The surface covered by this nanobody spanned a helical region, a neighboring loop and the C-terminal strand of its target, a DUF4019 domain-containing protein from an unclassified Massilia. No experiment stands behind what follows: the structures were modelled, and every verdict on binding came from computed interface scores.

Target sequence: MSAQAQSAQDIEQAKAAATSWLALADSNRHASTWTEAAEPFRKAVSQSDWTQTLQAIRTPLGALKSRSVKSATFAKNLPGGPEGDYVVITFASVYANKADTVETVTPARTKDGSWKVSGYYIR

Starting nanobody (VHH): DVQLQASGGGSVQAGGSLRLSCVASQNIDNSVVLGWYRQVPGSQRERVALIYDGNTYYAGSVEGRFTISRDNAKNSIYLQMNNLKPEDSAVYYCRAYWNRFYWGQGTQVTVSS

Structure prediction before any mutation:
């Protein structure tokens, strides 16, 4: 498998992880978004605290109307984070109460080669 | 990196008031989730209040007595604590969530009977 094919596979796997994670958030399963997050994220915040933090971010937005991938970029080591492989994914999203939403979801590669979300924020 | 500097703690009699302040080293805007937390020795850090955009959220034990606010122009968040009780004695920490979690240094609040 060429390096280019492996990188594309990594990005597609990371997109799948981000999409699955976002589906939990969209269905108000915020505790599950913590359980399915990368270990460094889970060490940085308790499940209860994350649940309320994500609720504060998401509740004012109302229902999701649409979401599409805007960019997905492989990155080796992000500033301020643990060493490792990341894919920084931005989404163009429309919510009932916020039409111009950019969501950033950042999966990290885990020890077994799978991808798990390590960061999320909305602008 | 964001640094947070908390201040305003002190000693007060029950029923009194204190105002905590926290100054961020970078501009904060409405996309940053800001909060106050507290901890007594031997316990886990407890969420006291959060503010995100124009919305505020409080622990039940402080609702009606504490008010969280922000001043983005001064890169500051505040906790106004009224009708203080001995149970409010703790080290208080401010926190910002942006792309990662950032914590301030603690400031001690002591409420005596």

Residues are numbered sequentially along each chain, not by an antibody scheme. In the starting model, the binder's framework residues Tyr37 and Arg47 joined Arg95 of CDR3 around the target's Asp49. CDR1 and CDR2 lay against the helical stretch from Gln52 to Ile57, while CDR3 also reached the Gly80 loop and the strand bearing Tyr120 and Tyr121. Each step made one replacement in the incumbent, the best design so far, and was judged against it.

The first step, Phe101Arg in CDR3, was expected to reduce affinity sharply. The binder's phenylalanine had rested among the target's Phe41, Ala44, Val45 and Trp50, and with arginine the complex could no longer be modelled with confidence. There were thus no reliable new contacts to read, but a largely nonpolar patch would offer a charged group little in exchange for the water it must shed. The starting design remained the incumbent.

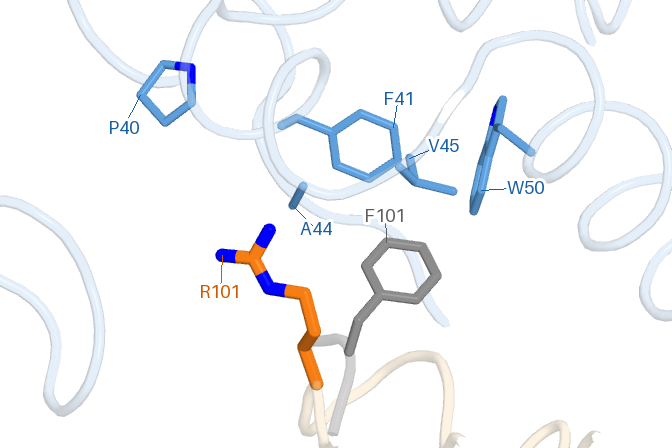
Phe101Arg, laid onto the earlier design's pose, with the old side chain gray, the new one orange, and target residues including Phe41, Val45 and Trp50 blue. Dashes in these pictures mark polar contacts in a single prediction; only those that persist from model to model count as bonds in the text.

Asn99Thr, also in CDR3, was computed to be neutral and was not kept. Asparagine had packed against the target's Tyr121, whereas threonine only grazed Tyr121 and Gly119, and the binder's Ser31 picked up a contact with Arg123. In this design, the asparagine's packing seemed to be worth little or to be easily offset.

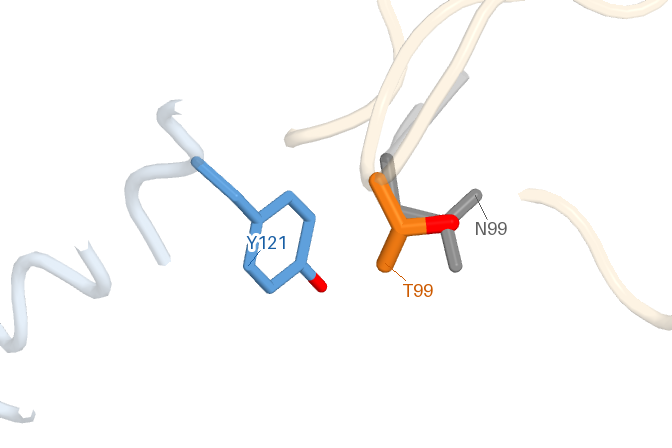
Asn99Thr beside the target's Tyr121.

Val33Phe in CDR1 was far inferior by the score and was discarded. Valine had touched the target's Thr53 and Ile57, and the ring kept both while adding Ala56. Elsewhere, the binder's Ser31 met Arg123 and its Tyr97 packed on Tyr120. These gains did not explain the penalty, although a bulky ring may have been awkward to fit against the helix. More contact did not mean a better design.

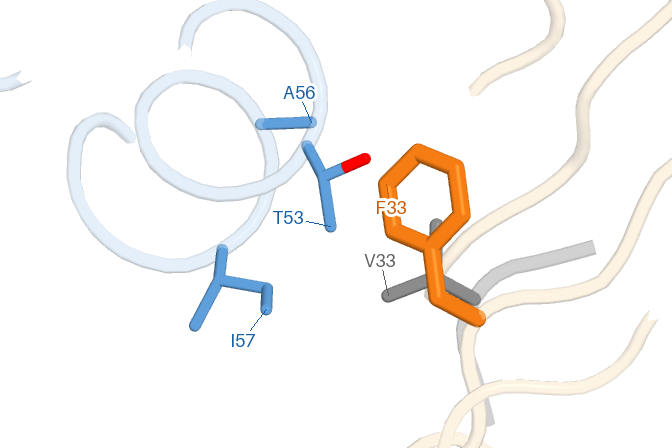
Val33Phe with the target's Thr53, Ala56 and Ile57.

With Asn99Glu, predicted affinity stayed about where it was, as did the incumbent. Glutamate packed on the target's Tyr121 just as asparagine had, and its charge found no salt-bridge partner. The binder's Leu50 lost its contact with Gln52 at no evident net cost.

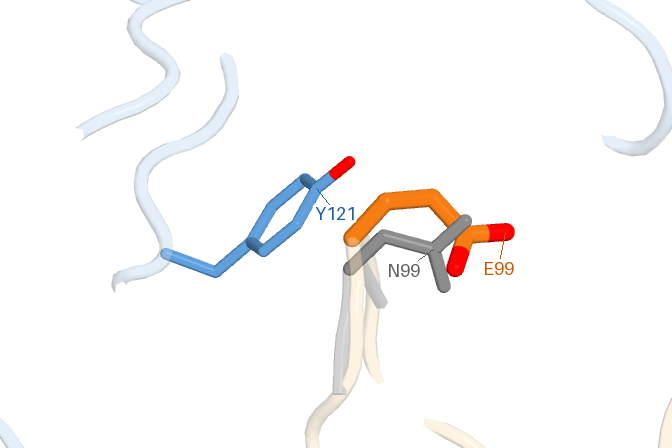
Asn99Glu next to the target's Tyr121.

Trp98Tyr in CDR3 was computed to be favorable and became the incumbent. Tryptophan had only brushed the target's Tyr120, Tyr121 and Arg123. Tyrosine packed against Tyr121 and Arg123 and also made a hydrogen bond to Arg123. The smaller ring, tipped with a hydroxyl, appeared to sit more comfortably on this strand, where aromatic and charged side chains lay close together.

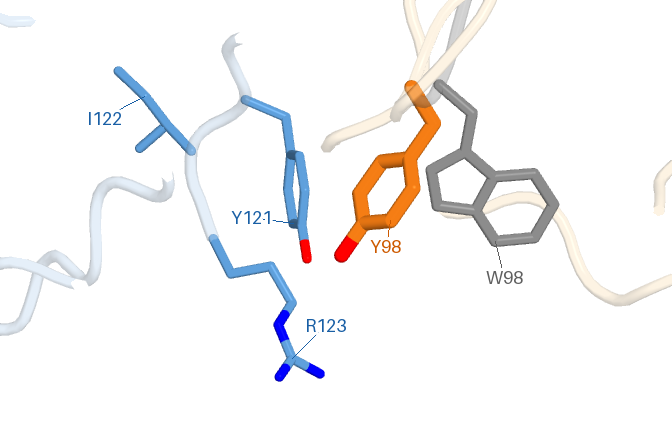
Trp98Tyr along the target's Tyr121, Ile122 and Arg123.

On that Tyr98 background, Tyr97Phe was strongly unfavorable in the computation and was rejected. The CDR3 ring still packed on the target's Trp50 and Ile57, but removing its hydroxyl removed the hydrogen bond to the backbone of Tyr120. A new contact between the binder's Ser31 and Arg123 did not compensate. The likely reading was that this design depended on a polar link to the strand's backbone.

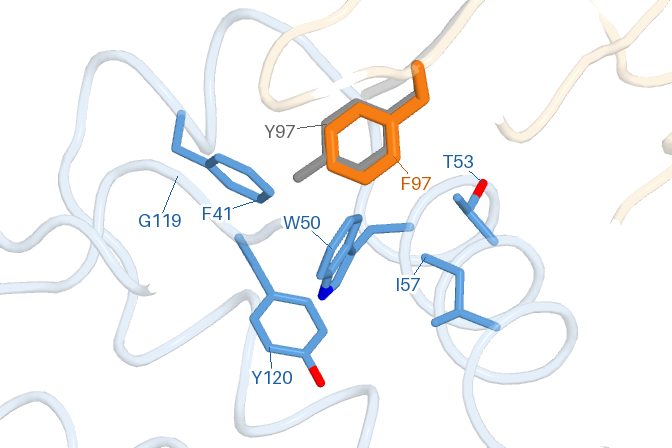
Tyr97Phe among the target's Trp50, Ile57 and Tyr120.

Val33Ile was expected to reduce affinity, so valine stayed. In the incumbent, this CDR1 residue packed on the target's Ile57, and isoleucine did the same, leaving no change in contacts to account for the drop. Taken with the phenylalanine result, it suggested that there was little room here for anything larger than valine.

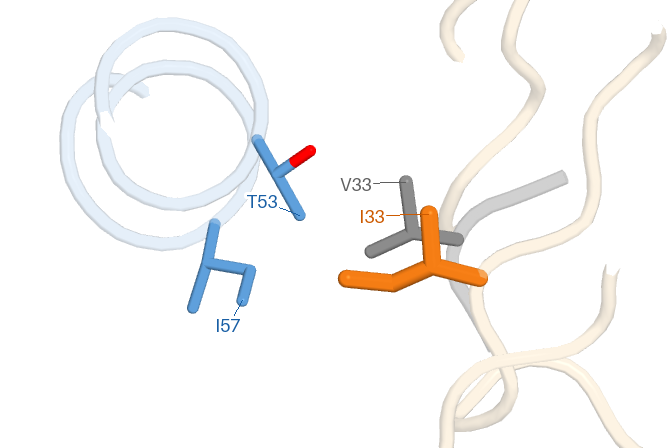
Val33Ile facing the target's Thr53 and Ile57.

Tyr98Thr came out level with the incumbent by the score, and Tyr98 was retained. Threonine gave up the packing on the target's Tyr121 and Arg123 along with the hydrogen bond, and merely skimmed Tyr120 and Tyr121, while the binder's Ser31 gained contact with Arg123. This qualified the earlier lesson. If a small residue could match tyrosine, the benefit of Trp98Tyr may have come as much from removing an ill-fitting tryptophan as from adding new interactions.

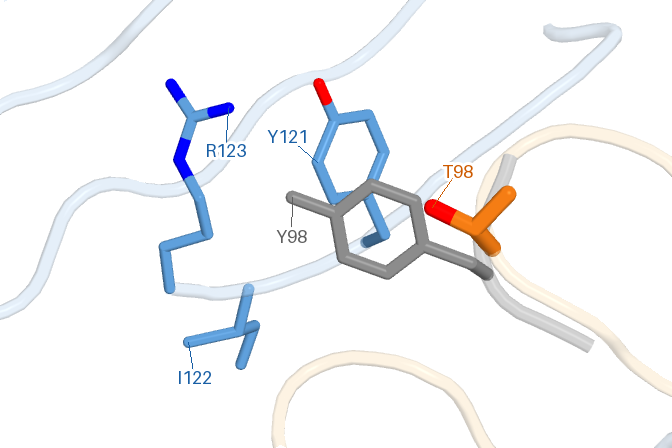
Tyr98Thr near the target's Tyr121, Ile122 and Arg123.

Arg100Phe in CDR3 was expected to enhance affinity, and the design carrying Trp98Tyr/Arg100Phe took over as incumbent. Arginine had packed on the target's Gly80 and hydrogen bonded to its backbone. Phenylalanine lost that bond but spread across Leu78, Gly80, Gly81 and Tyr86. Glycines leave the backbone open to a flat ring, and the leucine and tyrosine supplied further nonpolar surface.

The effect reached other binder residues too. Asn99 gained a hydrogen bond to the target's Thr106 and packing on Gly119, and Arg47 recovered the salt bridge to Asp49 seen in the starting model. The ring may therefore have helped to seat the whole of CDR3.

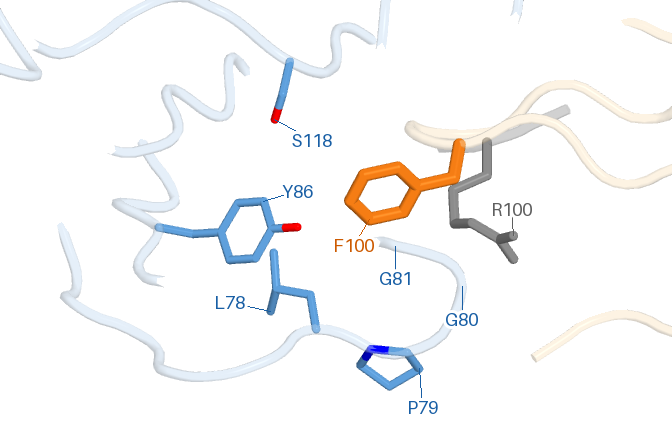
Arg100Phe with the target's Leu78, Gly80, Gly81 and Tyr86.

Tyr97Phe, tried again with Phe100 in place, was computed to be neutral and was not adopted. The ring held on to the target's Trp50 and Ile57 but lost its packing on Tyr120 and the hydrogen bond to that residue's backbone, and the binder's Val33 lost touch with Thr53. This time, however, the binder's Asn99 formed a backbone-to-backbone hydrogen bond with Tyr120. That substitute link, or the support from Phe100, may explain why the same replacement could be costly in one design and tolerated in another.

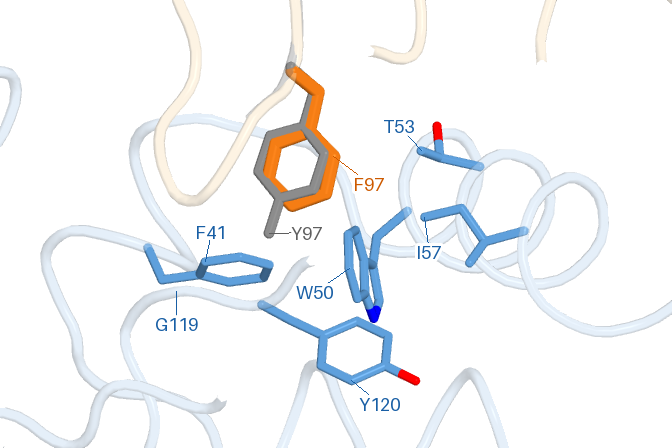
Tyr97Phe in the Phe100 design, with the target's Trp50, Ile57 and Tyr120.

Asn99Ser was inferior by the score, and asparagine was kept. By now Asn99 made hydrogen bonds to the target's Thr106 and the Tyr120 backbone, besides packing on Gly119 and Tyr121. Serine preserved only the Tyr121 contact, presumably because it was too short to bridge the other partners. The neutral threonine and glutamate variants had been tested before this network formed, so they did not show that the position was still permissive.

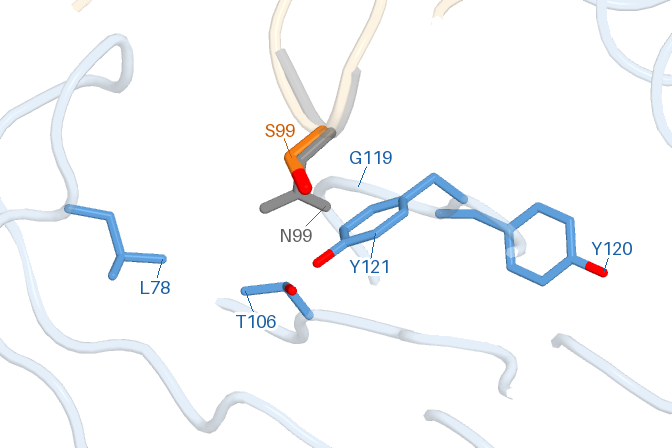
Asn99Ser among the target's Thr106, Gly119, Tyr120 and Tyr121.

The computation found Phe100Leu unfavorable, leaving the incumbent unchanged. Leucine reached only the target's Gly80 and let go of Leu78, Gly81 and Tyr86. The binder's Asn99 also lost Thr106 and Gly119, and its Tyr102 lost Gly80. Hydrophobicity alone thus seemed insufficient: the breadth and flatness of the ring probably mattered, both for its own packing and for positioning its neighbors.

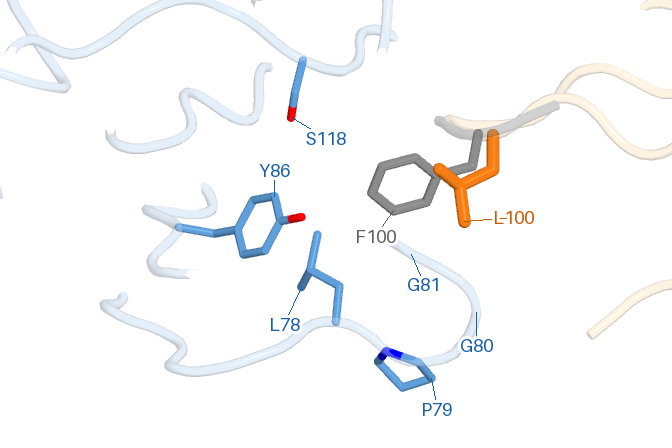
Phe100Leu against the target's Leu78, Gly80, Gly81 and Tyr86.

Ser31Tyr in CDR1 was expected to leave affinity essentially unchanged and was not carried forward. Serine already packed on the target's Arg123, and tyrosine did so too without finding another partner. An aromatic ring can pair well with arginine, but here it brought no detectable advantage.

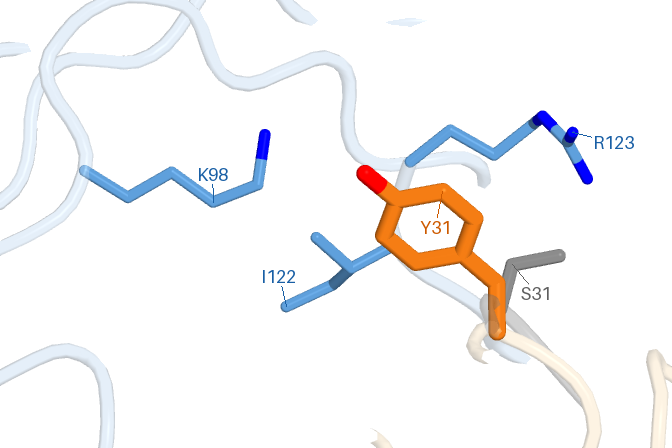
Ser31Tyr near the target's Ile122 and Arg123.

Asn55Asp in CDR2 made no real difference to the score and was set aside. Both side chains made only glancing contact with the target's Pro60. At the margin of the interface, the added negative charge apparently had little to attract or repel it.

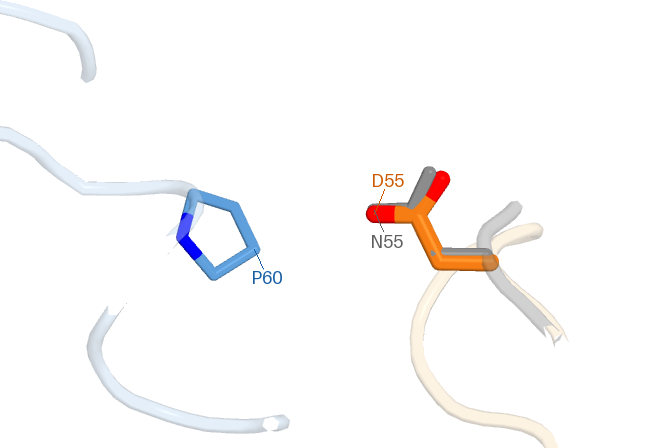
Asn55Asp beside the target's Pro60.

For Asp29Asn in CDR1, the computed effect was again neutral, and aspartate stayed. Removing the charge broke a salt bridge to the target's Arg123 and left residue 29 without a persistent contact, while the binder's Ser31 gained a hydrogen bond to the Ile122 backbone. Either that bond offset the loss, or the salt bridge had contributed little, as is common for ion pairs exposed to water.

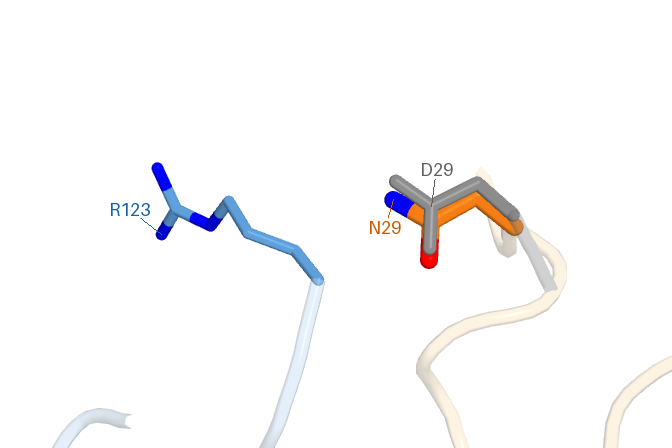
Asp29Asn with the target's Arg123.

Tyr102His in CDR3 was neither superior nor inferior by the score, so the incumbent stood. Tyrosine had packed on the target's Gly80, which the smaller histidine hardly reached. This contact with the loop appeared much less important than the packing supplied by the binder's Phe100.

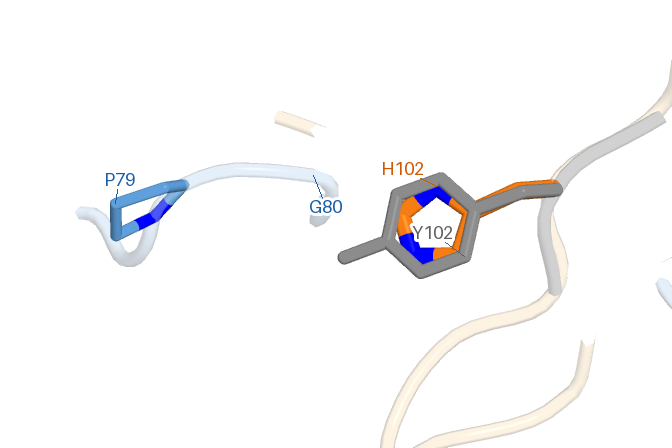
Tyr102His near the target's Pro79 and Gly80.

Ser31Thr left the expected affinity about the same and was not retained. Threonine packed on the target's Arg123 as serine had. Since tyrosine had behaved similarly, this CDR1 position seemed fairly indifferent to side-chain size.

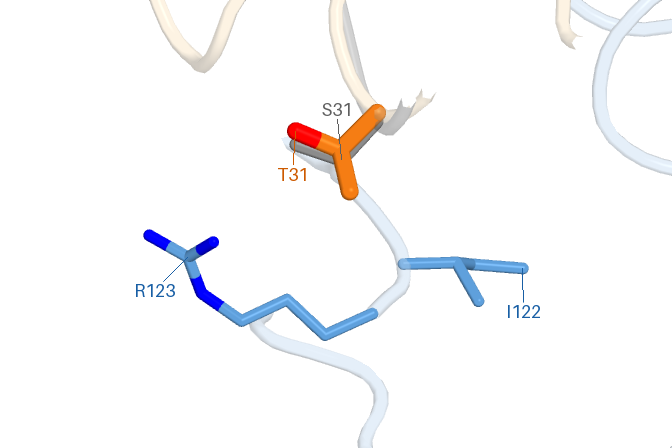
Ser31Thr alongside the target's Ile122 and Arg123.

The best design overall therefore carried Trp98Tyr/Arg100Phe. It was far superior to the starting nanobody by the score, and its interface was modelled with confidence.

Final nanobody: DVQLQASGGGSVQAGGSLRLSCVASQNIDNSVVLGWYRQVPGSQRERVALIYDGNTYYAGSVEGRFTISRDNAKNSIYLQMNNLKPEDSAVYYCRAYYNFFYWGQGTQVTVSS

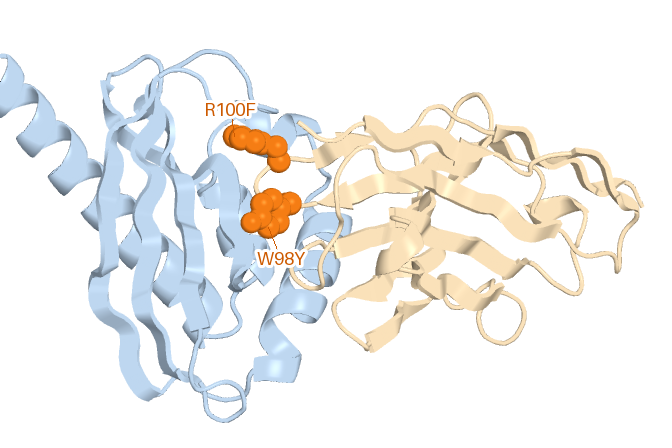
The whole final complex, with the target pale blue, the binder pale orange, and the side chains changed by Trp98Tyr/Arg100Phe as orange spheres.

For this target, the predictions favored a binder whose CDR3 carried the interface with an aromatic ring on each of two patches. Phe101 covered the target's Phe41, Ala44, Val45 and Trp50, where arginine should be avoided. Phe100 covered Leu78, Gly80, Gly81 and Tyr86, where both arginine and leucine fared less well.

Along the target's C-terminal strand, the models favored polar links to the backbone. Tyr97 was the safer choice for reaching Tyr120, although its hydroxyl became dispensable with Phe100 present. In that setting, position 99 was better served by asparagine, which bonded to Thr106 and Tyr120, than by serine. Position 98 preferred tyrosine to tryptophan, with threonine about as good as tyrosine when tested.

Against the target's Thr53 and Ile57, the predictions favored a compact valine at binder position 33 and penalized added bulk. The binder's Tyr37, Arg47 and Arg95 still surrounded Asp49 in the final model, but they were never varied, so their importance remained untested. Binder positions 29, 31, 55 and 102 tolerated the replacements tried without offering any predicted gain.